# Mutating a minibinder against a DUF4352 domain-containing protein

The target is a DUF4352 domain-containing protein from Mediterraneibacter.

Target sequence: MRKKIIIMTAIVLFGGFIAGYRNINQKYPARKVETAEKGESLEFLDGVKISANGVKWLSTEEQAAIYENSGIDTSKVNYDTKIIEVSVCLKNTTEEEKEVPITYLSLETTGVGTAISQELLMGNSEHYGSMVEKLEPGEEKVVTYPYEMCSIWFHKKDWENVEKRSFWLTFSSYPDKIVLYL

Starting binder: SPEFVLTEESIADVQKIGEETEDEEDLWKALFKYRRKLLKEQSEGLDDESKASLKQSSQFVLNEVFNALLARRQ

The two are predicted to dock like this:
């Protein structure tokens, strides 16, 4: 009786761990990767093209305003952040209205990657694009999204030169992956 | 580094939010609020580096949940 209870308890306790482990391992099958250089476009979704349309590192004053609008006090942490604004051009090449979930766009550089900053996006919604962009037939639209780089993600020398690094956007749509150089 | 996790209870909660919230923008706002609640709970007692890693992870998880819920509506 007690041995059966111990065994059943152990199975229950490790079940969530095994499920989490399998989900991680299932996410990395081999993929076809498409790349575009600055100024080139790729198909983001069926009938929707995306291209890079600019990168801006915010000044100290600009960052302070963006953080204030989001209710974020950066003096309370022991690391530095830099906001990088990435603009993309979206084009609906079809005769139907399209809804584009931008949430998949990640910003990467060598050894570091991050999603759109959700707090900055929500706190500055009149300045940034939506998490789902609606495109009329044939519409072409430029939208801007905020990303944060944190000093603790980099070696000190790399952080001192972070604004000089090469960056790219990535988007994964099973089974494909795109890379858009900035 | 710590990773943001969804328990069986949290998965049920986000599924319920998806069922109750028809508008896509309202769905995103509701999921964002729920992510912040979970992030606060999971961040307690962590140092700054661990908190930053957990926040980063939570953003990827929210994106996956949102897109999964949108896909079910098709």
């Amino acid at each position: 009786m007690r041995k059966k209870i111990i065994i059943m308890t152990a199975i229950v306790l490790f079940g969530g761990f095994i499920a989490g482990y399998r989900n991680i391992n299932q996410k990395y099958p081999a993929r076809k990767v498409e790349t575009a250089e600055k100024g080139e476009s790729l198909e983001f979704l069926d009938g929707v093209k995306i291209s890079a349309n600019g990168v801006k590192w915010l000044s100290t004053e600009e960052q302070a305003a963006i953080y204030e609008n989001s209710g974020i006090d950066t003096s309370k942490v022991n690391y530095d952040t830099k906001i990088i604004e990435v603009s993309v051009c979206l084009k609906n090449t079809t005769e139907e209205e399209k809804e584009v979930p931008i949430t998949y766009l990640s910003l990467e550089t060598t050894g570091v990657g991050t999603a759109i900053s959700q707090e900055l996006l929500m706190g500055n919604s009149e300045h940034y694009g939506s998490m789902v962009e609606k495109l009329e037939p044939g519409e072409e639209k430029v939208v801007t999204y905020p990303y944060e780089m944190c000093s603790i993600w980099f070696h000190k020398k790399d952080w001192e030169n972070v604004e000089k690094r090469s960056f790219w956007l990535t988007f994964s749509s099973y089974p494909d992956k795109i890379v858009l150089y900035l | 580094s710590p990773e943001f996790v969804l328990t069986e209870e949290s998965i049920a909660d986000v599924q319920k939010i998806g069922e109750e919230t028809e508008d896509e923008e309202d769905l995103w706002k509701a999921l964002f609020k729920y992510r912040r609640k979970l992030l606060k709970e999971q961040s307690e007692g962590l140092d700054d580096e661990s908190k930053a890693s957990l926040k980063q992870s939570s953003q990827f998880v929210l994106n996956e949940v949102f897109n999964a819920l949108l896909a079910r509506r098709q």

All structures here were computed rather than measured, so every effect on binding is a prediction.

1. Q56Y/F66Y changed two residues in the binder's third helix. Gln56 had hydrogen-bonded to the backbone of target Gly113 and leaned on Trp153, while Phe66 lay against target Thr103 and Val132. The edits were predicted to be neutral and were not kept. Tyr56 hydrogen-bonded to target Glu148 and touched Cys150 and Trp153, but the binder shifted, Tyr66 found no steady partner, and binder Lys55 lost its salt bridge to target Glu119. Gains and losses may have cancelled.

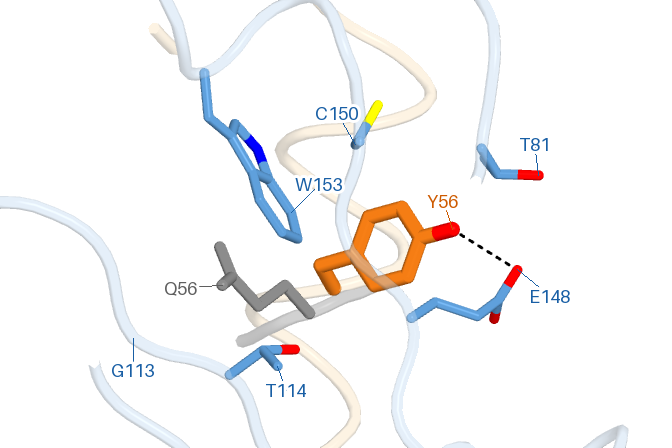
Q56Y beside target Gly113, Glu148, Cys150 and Trp153, with the old side chain gray, the new one orange and target residues blue. These views use one predicted model apiece and draw its polar contacts as dashes; the text counts only contacts that most of the models share.

2. D48Q/E64M also lay in helix 3. Asp48 had rested on the target's Val77–Tyr79 loop, hydrogen-bonding to the Asn78 backbone, whereas Glu64 only grazed target Tyr104. Predicted affinity was lower. Gln48 bonded to the backbone of target Lys76 and Asn78 but left Tyr79, and Met64 merely brushed target Phe14 and Phe17. The binder moved and lost the Lys55 salt bridge, perhaps because the longer glutamine fitted the loop less well.

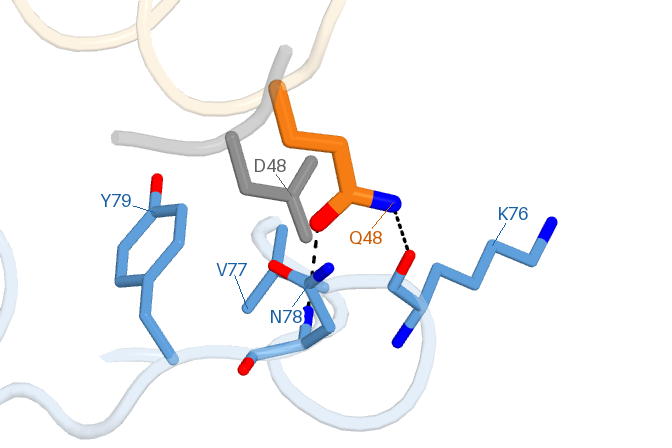
D48Q at the target segment from Lys76 to Tyr79.

3. E49S/N67I replaced Glu49, which sat against target Ile152, and Asn67, which hydrogen-bonded to target Thr103 and touched Tyr104. This mutant underperformed in silico. Ser49 hardly reached Ile152, and the binder shifted. Ile67 met target Pro101 and Tyr104, but its side chain cannot hydrogen-bond. Either loss could have been responsible.

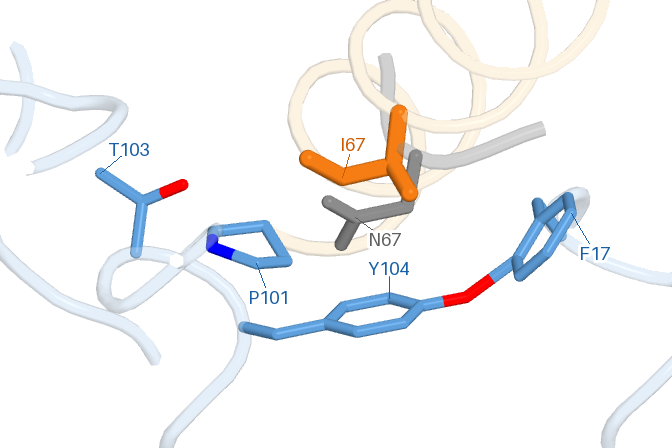
N67I near target Pro101, Thr103 and Tyr104.

4. F32L altered a helix 2 residue whose ring covered target Gln118, Glu119 and Met122. The mutant was a much poorer predicted binder. Leu32 no longer reached Glu119, and in the shifted complex binder Arg35 lost its hydrogen bond to Gln118 and Lys55 its salt bridge. The broad ring probably seats the binder so that these polar neighbors line up.

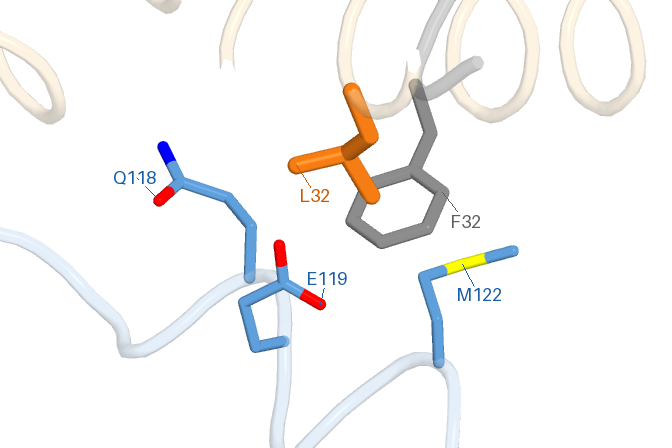
F32L opposite target Gln118, Glu119 and Met122.

5. F32Y/D48T changed both the ring on the target's Gln118–Met122 helix and the aspartate on its Val77–Tyr79 loop. The pair was predicted to be deleterious. Tyr32 kept the phenylalanine's contacts, while Thr48 only skimmed target Asn78 and Tyr79 and made no backbone hydrogen bond. That suggests position 48 as the cause, although a cost from the tyrosine hydroxyl cannot be excluded.

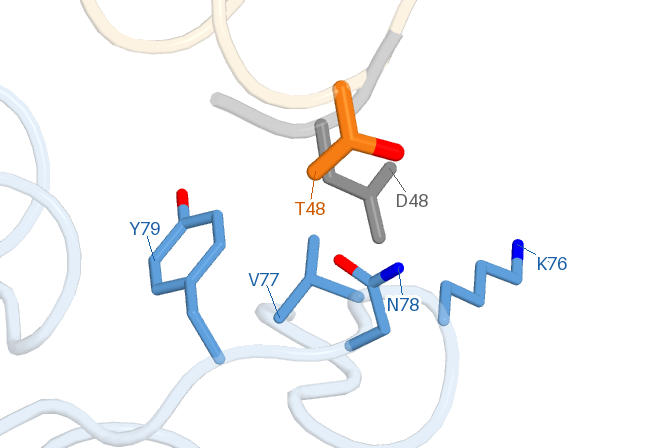
D48T beside target Val77, Asn78 and Tyr79.

6. E64D shortened the helix 3 glutamate that had only grazed target Tyr104. Predicted affinity was higher, and this mutant became the current lead. Asp64 formed a salt bridge with target Arg22, and binder Ala68 settled on target Phe14. The shorter, less flexible acid probably fitted this part of the target more closely.

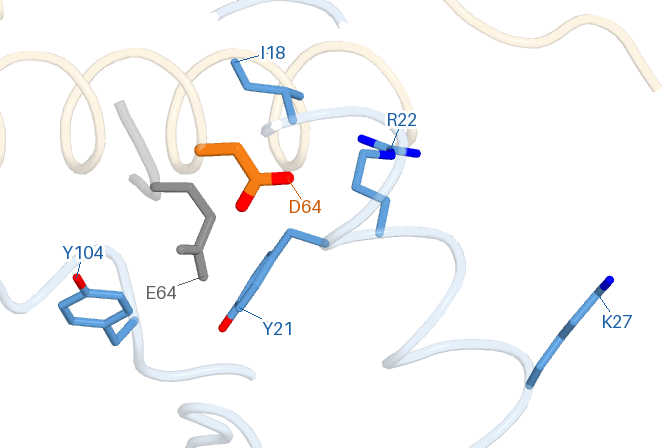
E64D among target Ile18, Arg22 and Tyr104.

7. E25N/Q56H paired Glu25, a helix 2 residue with no steady partner, with Gln56, which in the current lead touched only target Trp153. The mutant outperformed the current lead in silico and replaced it. Asn25 hydrogen-bonded to the backbone of target Val132. His56 bonded to the backbone of target Gly113 and lay against Thr114 and Trp153, and binder Leu70 reached target Pro101. Both new side chains can donate hydrogen bonds to exposed backbone, and either may have supplied the gain.

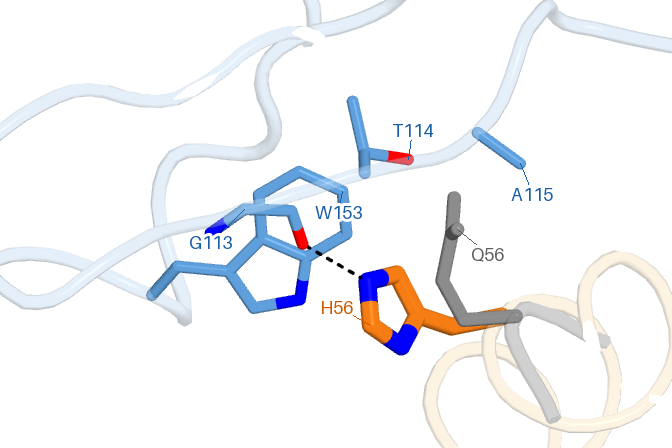
Q56H beside target Gly113, Thr114 and Trp153.

8. N63M replaced a helix 3 asparagine that hydrogen-bonded to target Gln118 and the Thr103 backbone. It gave a poorer predicted binder. Met63 touched target Thr103 and Ala115 without those bonds, while binder Asp64 lost its salt bridge and Leu70 left target Pro101. Nonpolar bulk apparently could not substitute for an amide linking separate stretches of the target.

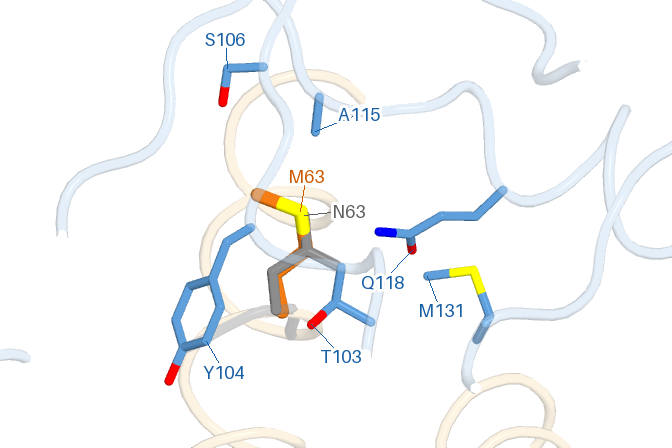
N63M among target Thr103, Ala115 and Gln118.

9. F32K put a lysine in place of the ring lying across target Gln118, Glu119 and Met122. Predicted affinity was far lower, and the binder could not be placed reliably. Although Glu119 offers an opposite charge, this result and F32L together suggest that the site needs a broad, flat surface.

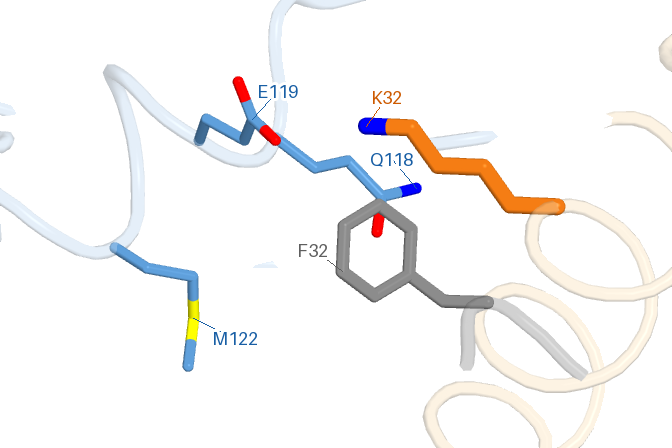
F32K facing target Gln118, Glu119 and Met122.

10. F60R/R72Q changed Phe60, which rested on target Thr114 and Ala115, and Arg72, which lay against target Phe14. The combination was predicted to be deleterious. Arg60 made no lasting contact, and Gln72 only brushed target Leu13. Binder Gln15 and Leu69 also left Phe14, and the Asp64 salt bridge disappeared. Poorer packing at either site could explain the decline.

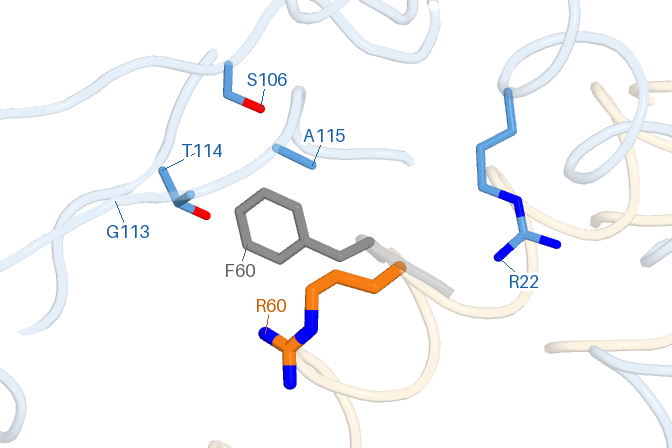
F60R near target Arg22, Thr114 and Ala115.

11. D48G removed the side chain that sat on target Val77, Asn78 and Tyr79. The mutant underperformed in silico. Gly48 kept only a faint contact with Tyr79. Farther away, binder Lys55 paired with target Glu148, but Asp64 lost its salt bridge and binder Ile11 and Leu69 left target Phe14. As a lone edit, this supported Asp48 as an anchor, though glycine may also have loosened the helix.

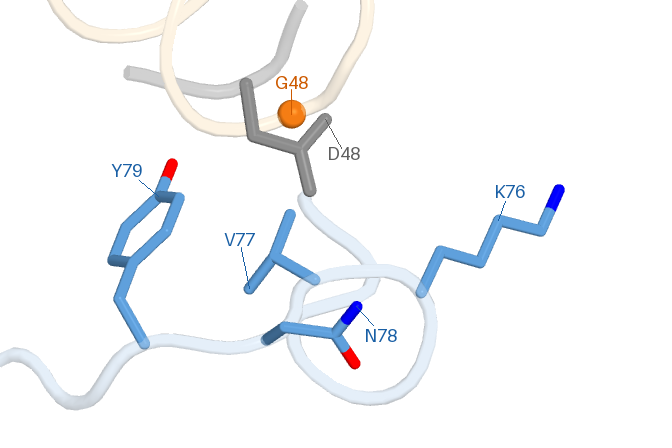
D48G at the target's Val77–Tyr79 loop.

12. K55P/L69R replaced two helix 3 residues, Lys55, salt-bridged to target Glu119, and Leu69, which lay on target Phe14. The result was a far poorer predicted binder, with no trustworthy model of the complex. Proline probably disrupted the helix carrying much of the interface, but an arginine facing a hydrophobic surface may also have contributed.

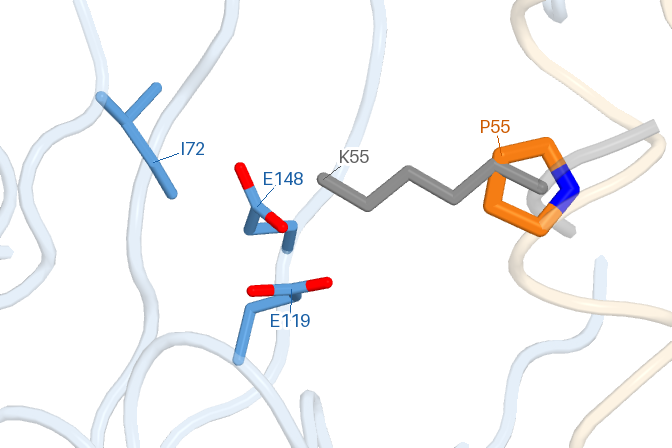
K55P near target Glu119 and Glu148.

13. L6Y/L70R changed Leu6, a loop residue that scarcely met target Ile18, and Leu70, which rested on target Pro101. Predicted affinity was essentially unchanged, and the current lead stayed. Tyr6 had no steady partner, while Arg70 still touched Pro101, presumably through its aliphatic stem. Binder Asp64 lost its bridge to target Arg22 as Lys55 gained one to target Glu148, so the Arg22 pairing seemed replaceable.

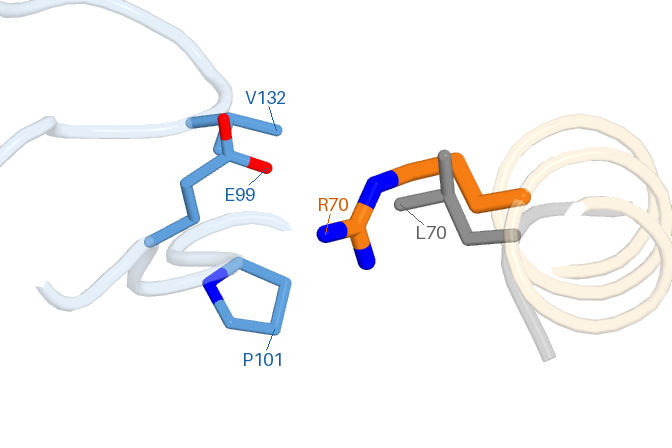
L70R beside target Glu99, Pro101 and Val132.

14. T21I/W28F altered Thr21, a loop residue with no regular target contact, and Trp28, which sat in helix 2 among target Thr103, Gln118, Met122 and Met131. The edits were predicted to be beneficial and were carried forward. Ile21 also stayed clear of the target, and Phe28 kept the tryptophan's partners. Binder Asn25 gained a hydrogen bond to the backbone of target Met131, while Ala68 left target Phe17. The smaller ring may have let helix 2 sit more snugly, though an indirect effect of Ile21 remains possible.

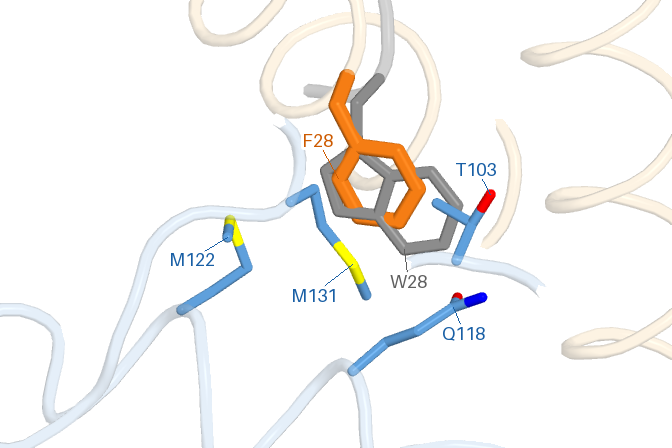
W28F among target Thr103, Gln118, Met122 and Met131.

15. L62R replaced a helix 3 leucine that leaned on target Gln118. Predicted affinity was much lower, and no reliable binding arrangement emerged. A long, charged side chain probably could not be accommodated in the crowded region around Gln118, and it may also have disturbed the binder's own packing.

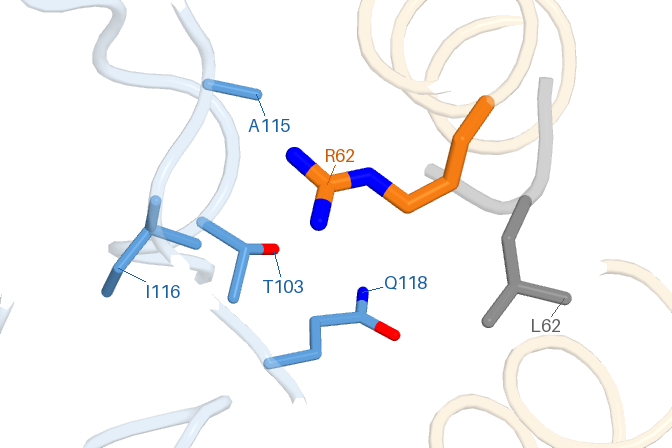
L62R near target Thr103, Ala115 and Gln118.

16. A12R changed a helix 1 alanine that had no steady contact with the target. The edit was predicted to be neutral and was not kept. Arg12 found no partner either, as expected if this position points away from the interface.

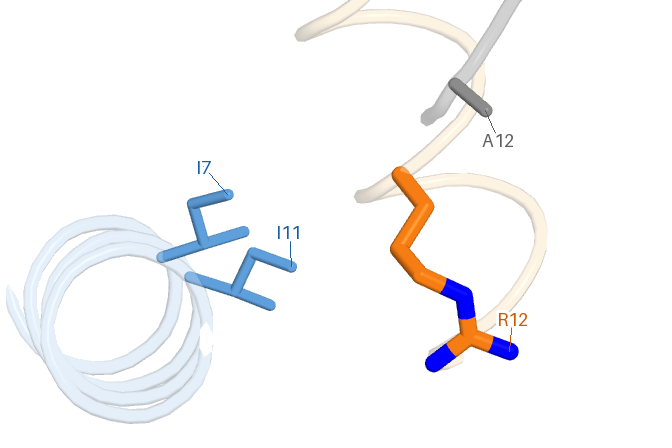
A12R with target Ile7 and Ile11.

The best design overall was mutant 14, carrying T21I/E25N/W28F/Q56H/E64D. Its predicted affinity was far higher than that of the starting binder, and its interface was modeled with confidence.

Final binder: SPEFVLTEESIADVQKIGEEIEDENDLFKALFKYRRKLLKEQSEGLDDESKASLKHSSQFVLNDVFNALLARRQ

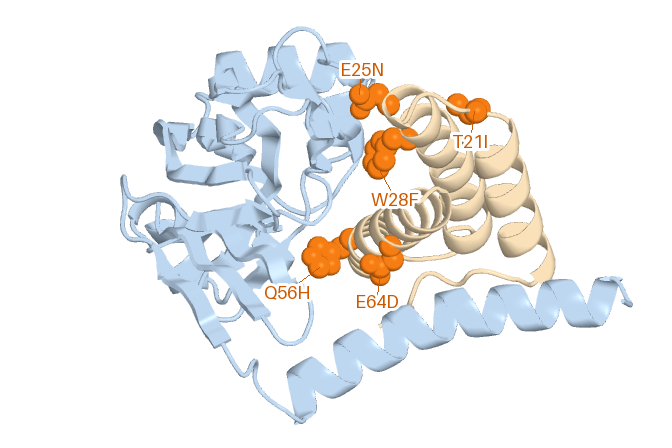
The final complex, with the target pale blue, the binder pale orange and the side chains that differ from the start as orange spheres.

The predictions favor a binder that surrounds the target's Gln118–Met122 helix with phenylalanines at 28 and 32, leucine at 62, and polar partners at Arg35 and Gln59. Asn63 and Asn67 should keep their amides for hydrogen bonding around target Thr103, and Phe60 its ring on target Thr114 and Ala115. The evidence is most direct for binder positions 32, 62 and 63, which were changed alone.

Around this center, the models favor compact polar side chains. Binder Asp48 suits the target's Val77–Tyr79 loop, and Asn25 and His56, tested as a pair, reach the target backbone near Val132 and Gly113. Aspartate is preferred to glutamate at binder position 64. In the final model it touched target Ile18 and hydrogen-bonded to Tyr104 instead of pairing with Arg22, so its fit may matter more than that salt bridge.

The predictions argue against leucine or lysine at binder position 32, arginine at 62, methionine at 63 and glycine at 48, and probably against proline within helix 3. Binder positions 6, 12 and 70 appeared tolerant, but larger side chains there brought no predicted gain.